# Designing a minibinder against Borrelia HPr

The target is the phosphocarrier protein HPr from Borrelia.

Target sequence: MQTTIEITNKEGLHARPSSMISELANKYSCCNIKLITEDGREADAKSTVEIMILGILYKEKITIVANGKDEIEIIDELKKLIQSNFKKEIQK

Starting minibinder: NLSAYDGLKVFLFIMDYGGQFMRKGMRDAIIKQGIDYKNMSVTDLAVIAFRIMEDLMKNSPDFPEFIKDLKEYFKENGMDFDAFMKEVEASQ

The two are predicted to dock like this:
Amino acid sequence: MQTTIEITNKEGLHARPSSMISELANKYSCCNIKLITEDGREADAKSTVEIMILGILYKEKITIVANGKDEIEIIDELKKLIQSNFKKEIQK
Amino acid sequence: NLSAYDGLKVFLFIMDYGGQFMRKGMRDAIIKQGIDYKNMSVTDLAVIAFRIMEDLMKNSPDFPEFIKDLKEYFKENGMDFDAFMKEVEASQ
Repeated sequence: MQTTIEITNKEGLHARPSSMISELANKYSCCNIKLITEDGREADAKSTVEIMILGILYKEKITIVANGKDEIEIIDELKKLIQSNFKKEIQK
Repeated sequence: NLSAYDGLKVFLFIMDYGGQFMRKGMRDAIIKQGIDYKNMSVTDLAVIAFRIMEDLMKNSPDFPEFIKDLKEYFKENGMDFDAFMKEVEASQ
């Protein structure tokens, strides 16, 4: 399953957002999860280092690809995380 | 030598310190130089990040300040700065 989303936080995927993505992705041990840039570079979403190396900036698009158990759930969770600009709160 | 975990800390610190310029610089270096980052240790990537920062800040008062802040980060985390700088020097 996949979705394409625009990065709308002005600092792009720096260490904190990248760590939040990988931390969330690591909760889904039965899924293979990738981030793919428009120019085709790929990162394992469970690796903060690989996400940082993509060099994703403000207003750039990424495609999230998840294959495995709970693939729909992790894509939905990642979309929510990114769309919230990495606030990670569900109204706490 | 830095552990893999300490290398990750150093990599993330340098990448964030330079903000969007560092992320763009790393992305451009990987693309233009064909850096095989998936087969490199995270410490090697931290060395590359340091070299990019050095180039970005050459002849700038910002570079001594970066070095001061990096040394402090090593001290706060119990990491050996001199050992890291030996890796940087060996990378040439």

Every structure and every effect on binding described here comes from computation, not experiment.

## Trial 1: Gln20Arg and Val42Phe

In the starting design, the first parent, Gln20 on helix 2 grazes target Leu57, and Val42 on helix 3 just reaches target Val49. What happens when they become arginine and phenylalanine?

Result: The modelled interface deteriorates sharply, and both substitutions are dropped. The binder can no longer be placed on the target with confidence. A bulkier side chain may crowd the interface, but the effects of the two substitutions cannot be separated.

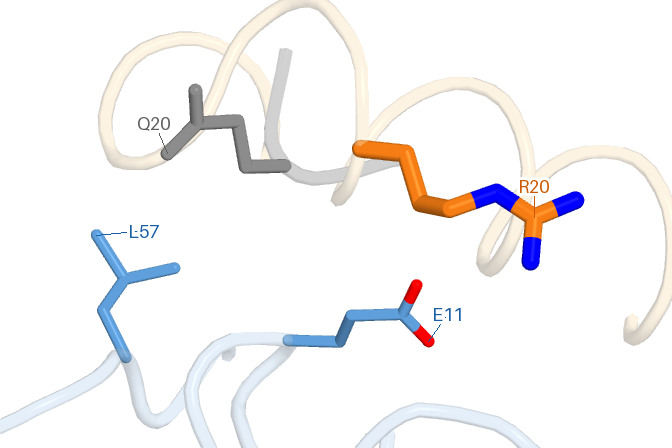
Gln20Arg, with the old side chain in gray, the new one in orange, and target Glu11 and Leu57 in blue. Here and below, any dashes link polar atoms that lie close in one sampled model; the text goes by what most predictions agree on, which may be fewer bonds.

## Trial 2: Gln20Glu

Glutamate has nearly the shape of glutamine but carries a negative charge. How does it fare in place of binder Gln20, which lightly touches target Leu57?

Result: Predicted affinity rises, and the Gln20Glu design becomes the parent. Glu20 makes the same faint contact with Leu57 and forms no salt bridge, so the contacts do not explain the gain.

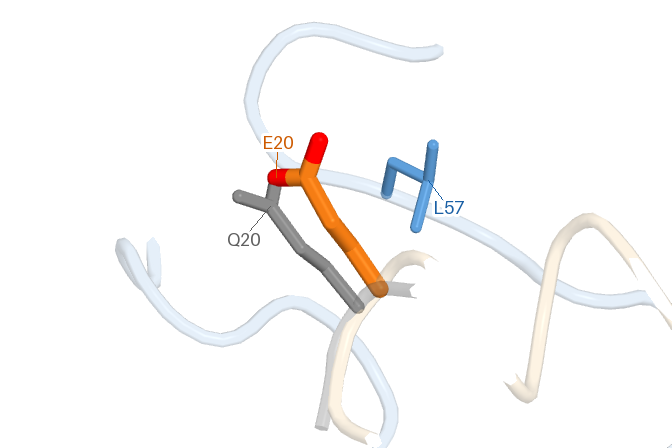
Gln20Glu beside target Leu57.

## Trial 3: Phe50Tyr

Binder Phe50, on helix 3, has no lasting contact with the target. Does adding a hydroxyl to its ring matter?

Result: The substitution is predicted to be harmless but brings no clear benefit, so the parent keeps Phe50. Tyr50 also stays clear of the target, which probably explains why this conservative exchange has so little effect.

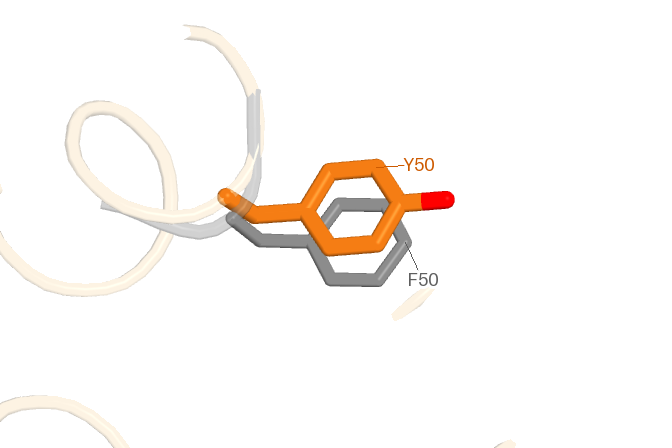
Phe50Tyr, with no target residue near enough to be drawn.

## Trial 4: Tyr37Asn and Leu45Tyr

Tyr37, in a binder loop, hydrogen bonds to the backbone of target Glu42 and rests against target Ile53. Leu45, on binder helix 3, also meets Ile53. What follows when the first shrinks to asparagine and the second grows to tyrosine?

Result: Predicted affinity falls, and the parent is retained. Asn37 loses both of the tyrosine's contacts and only skims target Glu50, while binder Lys38 stops packing against that glutamate. Tyr45 keeps Ile53 and adds target Val49. The loop's losses plausibly outweigh this extra packing, although neither substitution is tested alone.

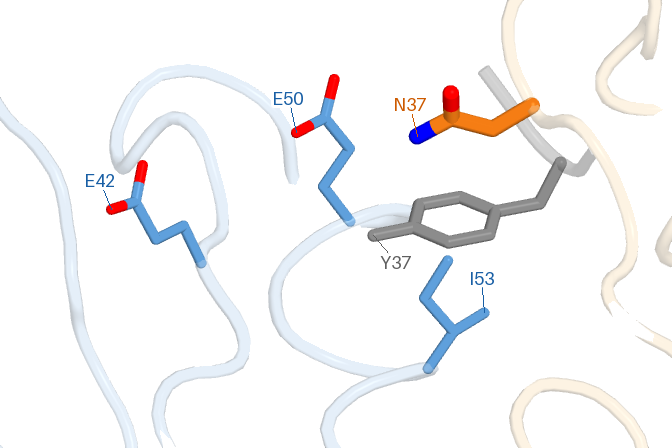
Tyr37Asn with target Glu42, Glu50 and Ile53.

## Trial 5: Asp16Leu

On binder helix 1, Asp16 lies against target Ala15 and hydrogen bonds to its backbone. What is the effect of leucine, similar in size but nonpolar?

Result: Asp16Leu is predicted to be very harmful and is discarded. No reliable bound arrangement emerges. The leucine side chain cannot hydrogen bond, so it probably leaves a polar backbone group of the target covered and without a partner.

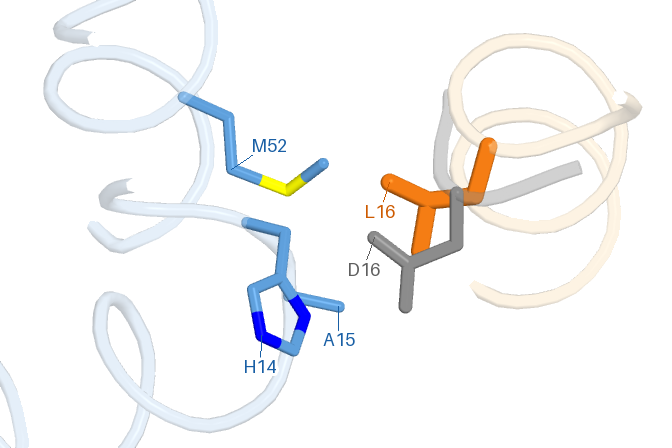
Asp16Leu near target His14, Ala15 and Met52.

## Trial 6: Asp16Ser and Ile30Leu

Here binder Asp16, the hydrogen-bond partner of target Ala15, becomes a small polar serine. Ile30, which sits on helix 2 against target Ile53, becomes its isomer leucine. How does the pair compare with the parent?

Result: Predicted affinity falls steeply, and neither substitution is kept. Again the binder's position on the target is uncertain. Serine may be too short to reproduce the aspartate's hydrogen bond, and leucine's different branching may spoil the fit against Ile53. Either or both could be responsible.

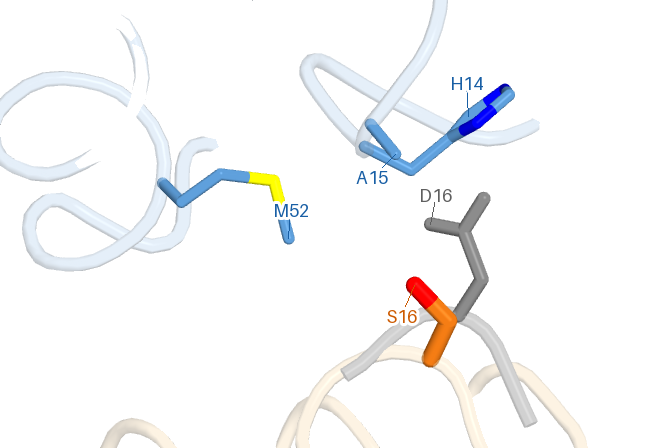
Asp16Ser with target His14, Ala15 and Met52.

## Trial 7: Leu8Glu

Leu8, on binder helix 1, makes only glancing contact with target Val49. What does a charged glutamate do in its place?

Result: Predicted affinity is essentially unchanged, and the parent stays as it is. Glu8 packs more fully against Val49, presumably through the nonpolar part of its side chain. The position seems to tolerate charge, perhaps because the carboxylate can remain in water.

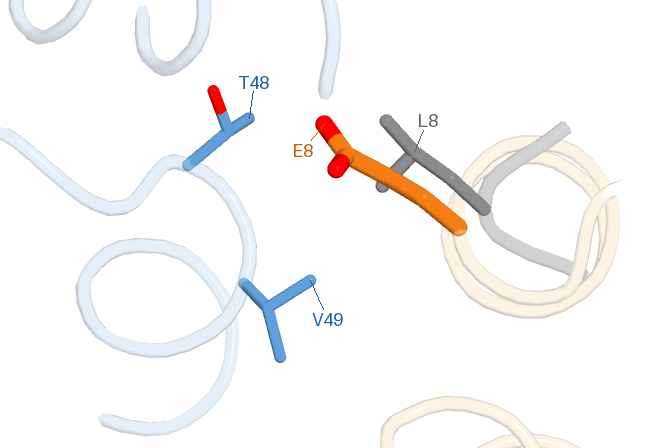
Leu8Glu beside target Thr48 and Val49.

## Trial 8: Phe11Met and Ile31Asp

In the parent, Phe11 on helix 1 covers target Val49 and Met52, while Ile31 on helix 2 leans on target Arg41. What comes of a flexible methionine at the first site and an acidic aspartate at the second?

Result: The modelled interface deteriorates greatly, so the pair is rejected. Met11 contacts target Ile53 in place of Val49 and Met52. Asp31 forms no salt bridge with Arg41 and ends up near target Asp39, another negative charge. Lost aromatic packing and charge repulsion are both plausible causes.

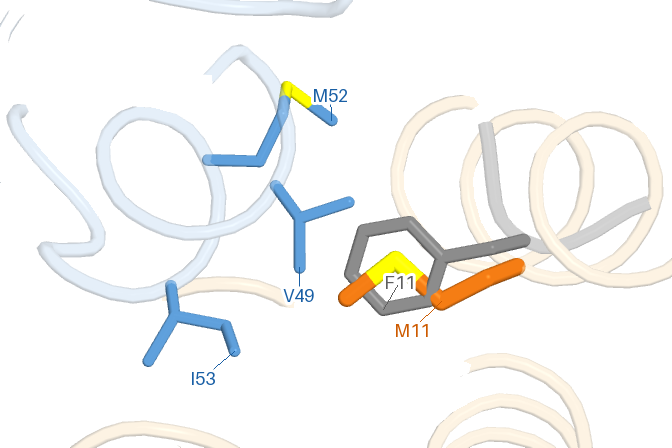
Phe11Met with target Val49, Met52 and Ile53.

## Trial 9: Arg23His

Arg23, on binder helix 2, hydrogen bonds to the backbone of target Glu11 and lies along target His14, Gly55 and Leu57. How does histidine serve here?

Result: There is a large fall in predicted affinity, and Arg23 stays. The prediction gives no dependable placement of the binder. Histidine is shorter and mostly uncharged, so it probably cannot span the two target loops that arginine touches.

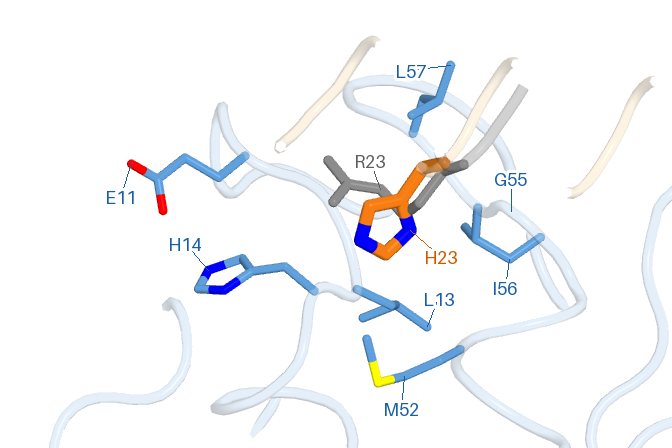
Arg23His among target residues including Glu11, His14, Gly55 and Leu57.

## Trial 10: Ile30Asn

Binder Ile30 makes a hydrophobic contact with target Ile53. What changes with asparagine, a polar residue of roughly similar size?

Result: The substitution is predicted to be strongly harmful and is not carried forward. Asn30 still meets Ile53. Elsewhere, binder Arg27 gains packing against target Arg41, and binder Lys38 loses its packing against target Glu50. A likely cost is that the amide gives up water to sit on a nonpolar side chain that offers no hydrogen bond in return.

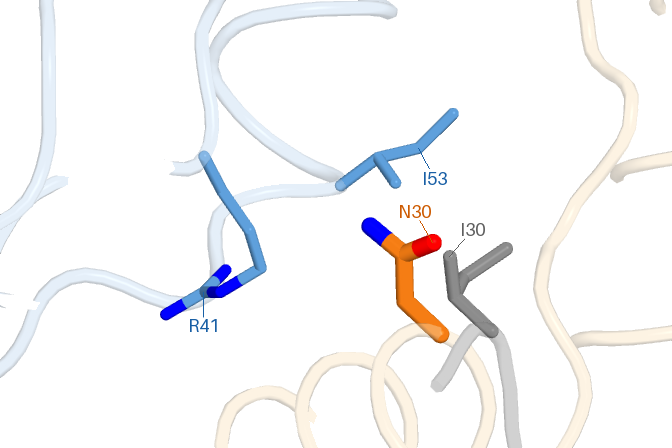
Ile30Asn with target Arg41 and Ile53.

## Trial 11: Tyr5Glu and Leu8Glu

On binder helix 1, Tyr5 has no consistent target contact, and Leu8 brushes target Val49. What happens when both become glutamate?

Result: The modelled interface improves, and both substitutions enter the parent. Glu8 settles against Val49, while Glu5 finds no regular partner on the target. Leu8Glu alone makes little difference to the same parent in trial 7, so the gain appears to need Tyr5Glu, by itself or together with Glu8. The contacts do not show why.

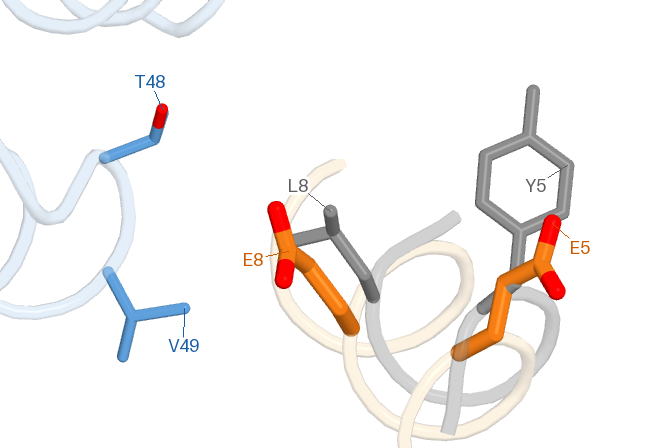
Leu8Glu and Tyr5Glu, shown with target Thr48 and Val49.

## Trial 12: Glu20Tyr and Ile30Leu

In this parent, Glu20 rests on target Leu57 and Ile30 on target Ile53. Do tyrosine and leucine, respectively, suit these nonpolar partners?

Result: Predicted affinity falls a long way, and the parent is unchanged. Tyr20 maintains the Leu57 contact, but Leu30 hardly reaches Ile53. Binder Arg23 also loses target Gly55, binder Lys24 loses Leu57, and binder Tyr37 loses its hydrogen bond to target Glu42, suggesting a wider shift in fit. Both pairs containing Ile30Leu fare badly, which casts suspicion on it without isolating it.

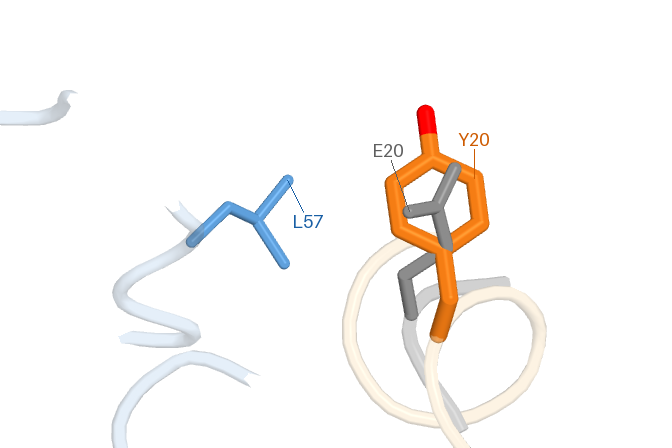
Glu20Tyr next to target Leu57.

## Trial 13: Arg27Met

Arg27, on binder helix 2, forms a salt bridge with target Glu60, hydrogen bonds to the backbone of target Gly55, and packs against Gly55 and Leu57. It also lies near the like charge of target Arg41. What is the net effect of an uncharged methionine?

Result: The modelled interface deteriorates severely, so Arg27 is retained. Met27 touches target Ile53 and Gly55 but makes neither polar interaction. Neighboring contacts rearrange: binder Arg23 trades Gly55 for target Met52, binder Lys38 gains a hydrogen bond to the backbone of target Glu42, and binder Phe11 and Ile31 lose Met52 and Arg41, respectively. The arginine's salt bridge and hydrogen bond seem to be worth much more than relief from the nearby positive charge.

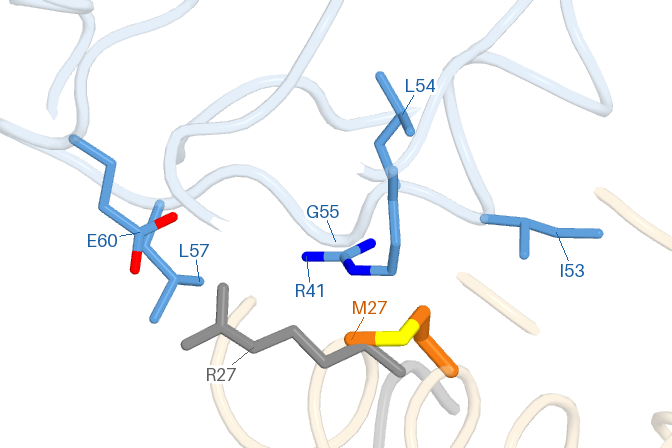
Arg27Met among target residues including Arg41, Ile53, Gly55 and Glu60.

## Trial 14: Phe21Asp

Phe21 sits on binder helix 2 without any persistent target contact. What follows from exchanging its large ring for a small, charged aspartate?

Result: Phe21Asp is predicted to be helpful and joins the parent. Asp21 has no stable contact either, but other residues shift. Binder Glu20 gains a hydrogen bond to the backbone of target Tyr58, binder Arg27 reaches target Leu54, and binder Tyr37 meets target Glu50. Meanwhile, binder Phe11, Arg23 and Ile30 lose their packing against target Met52, Gly55 and Ile53, respectively. The benefit is probably indirect, perhaps a small change in how helix 2 sits.

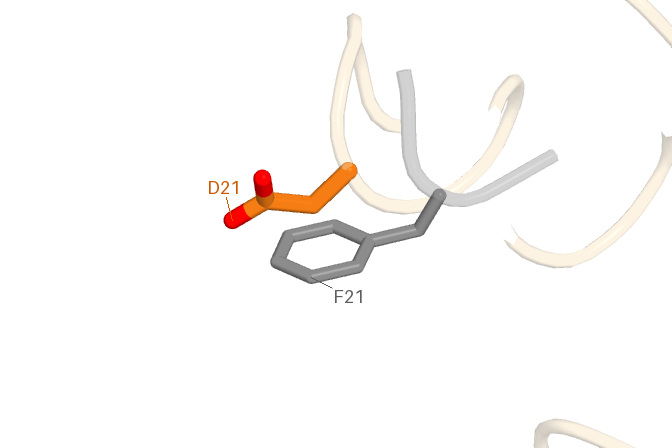
Phe21Asp, with no target residue close enough to appear.

## Trial 15: Gly7Ala and Glu20Lys

Gly7, on binder helix 1, makes no sustained contact with the target. Binder Glu20 now touches target Leu57 and hydrogen bonds to the backbone of target Tyr58. How does the design respond to alanine at the first position and a reversed charge at the second?

Result: Predicted affinity rises, and both substitutions are carried forward. Lys20 exchanges the glutamate's contacts for packing and a salt bridge with target Glu11. Binder Phe11 regains target Met52, and binder Lys38 comes against target Glu42. Ala7 stays off the target, though alanine generally stabilizes a helix relative to glycine. The new charge pair, a steadier helix or both may account for the gain.

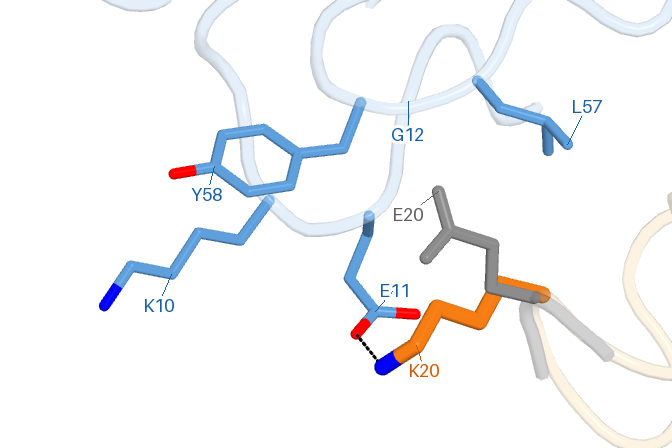
Glu20Lys with target Lys10, Glu11, Gly12, Leu57 and Tyr58.

## Trial 16: Ile31Lys

Binder Ile31 lies against target Arg41. What does a long, positively charged lysine do here?

Result: Predicted affinity holds about level, and the parent keeps Ile31. Lys31 preserves the packing against Arg41 and adds a salt bridge with target Asp39, but it also brings its charge close to that of Arg41. Attraction and repulsion may roughly cancel.

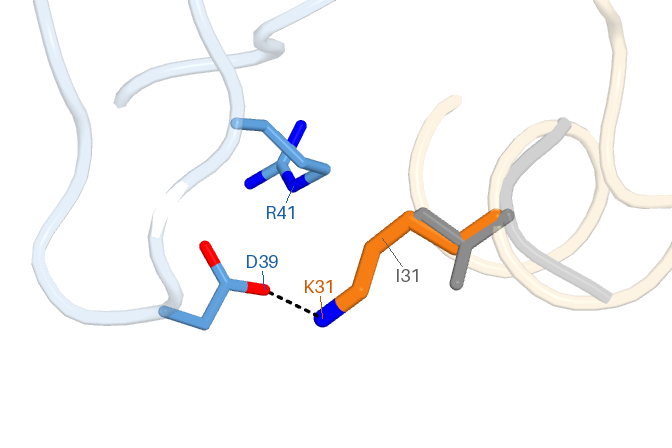
Ile31Lys with target Asp39 and Arg41.

## Which design comes out best?

The best design is the one from trial 15, whose modelled interface is confidently predicted and greatly improved over the start. It differs from the starting sequence by Tyr5Glu, Gly7Ala, Leu8Glu, Gln20Lys (by way of glutamate) and Phe21Asp.

Final sequence: NLSAEDAEKVFLFIMDYGGKDMRKGMRDAIIKQGIDYKNMSVTDLAVIAFRIMEDLMKNSPDFPEFIKDLKEYFKENGMDFDAFMKEVEASQ

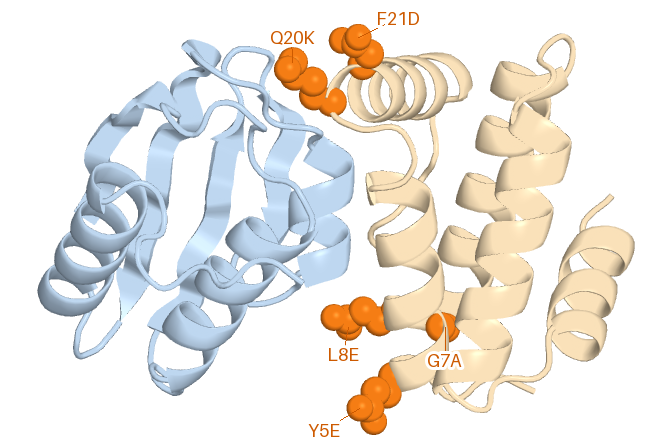
The whole final complex, with the target in pale blue, the binder in pale orange and the side chains that differ from the start as orange spheres.

## What does this target want from a binder?

The predictions favor nonpolar cover for target Ala15, Val49, Met52 and Ile53. In the final design, binder Phe11, Leu12, Met15, Tyr37 and Leu45 supply it, although Leu12 and Met15 are never varied and the others change only in pairs. Isoleucine is also the preferred residue of those tried at binder position 30, even though its packing against Ile53 fades in the later models.

Around this patch, the predictions favor side chains that hydrogen bond to the target's backbone: binder Asp16 to Ala15, Arg23 to Glu11, Arg27 to Gly55 and Tyr37 to Glu42. The evidence is strongest for the aspartate and the two arginines, where single substitutions sharply lower predicted affinity. Long, positive side chains also meet the target's acids, with binder Lys20 and Arg23 pairing with Glu11, Arg27 with Glu60, and Lys38 with Glu50.

Predicted gains come from the margins of the interface and beyond: acidic residues in place of aromatics at binder positions 5 (alongside Glu8) and 21, and either glutamate or, together with Ala7, lysine at position 20. The predictions argue against shortening the hydrogen-bonding side chains or making them nonpolar, and against a polar amide at position 30. They also give no reason to put a charge at binder position 31, where either sign meets a like charge in target Asp39 or Arg41.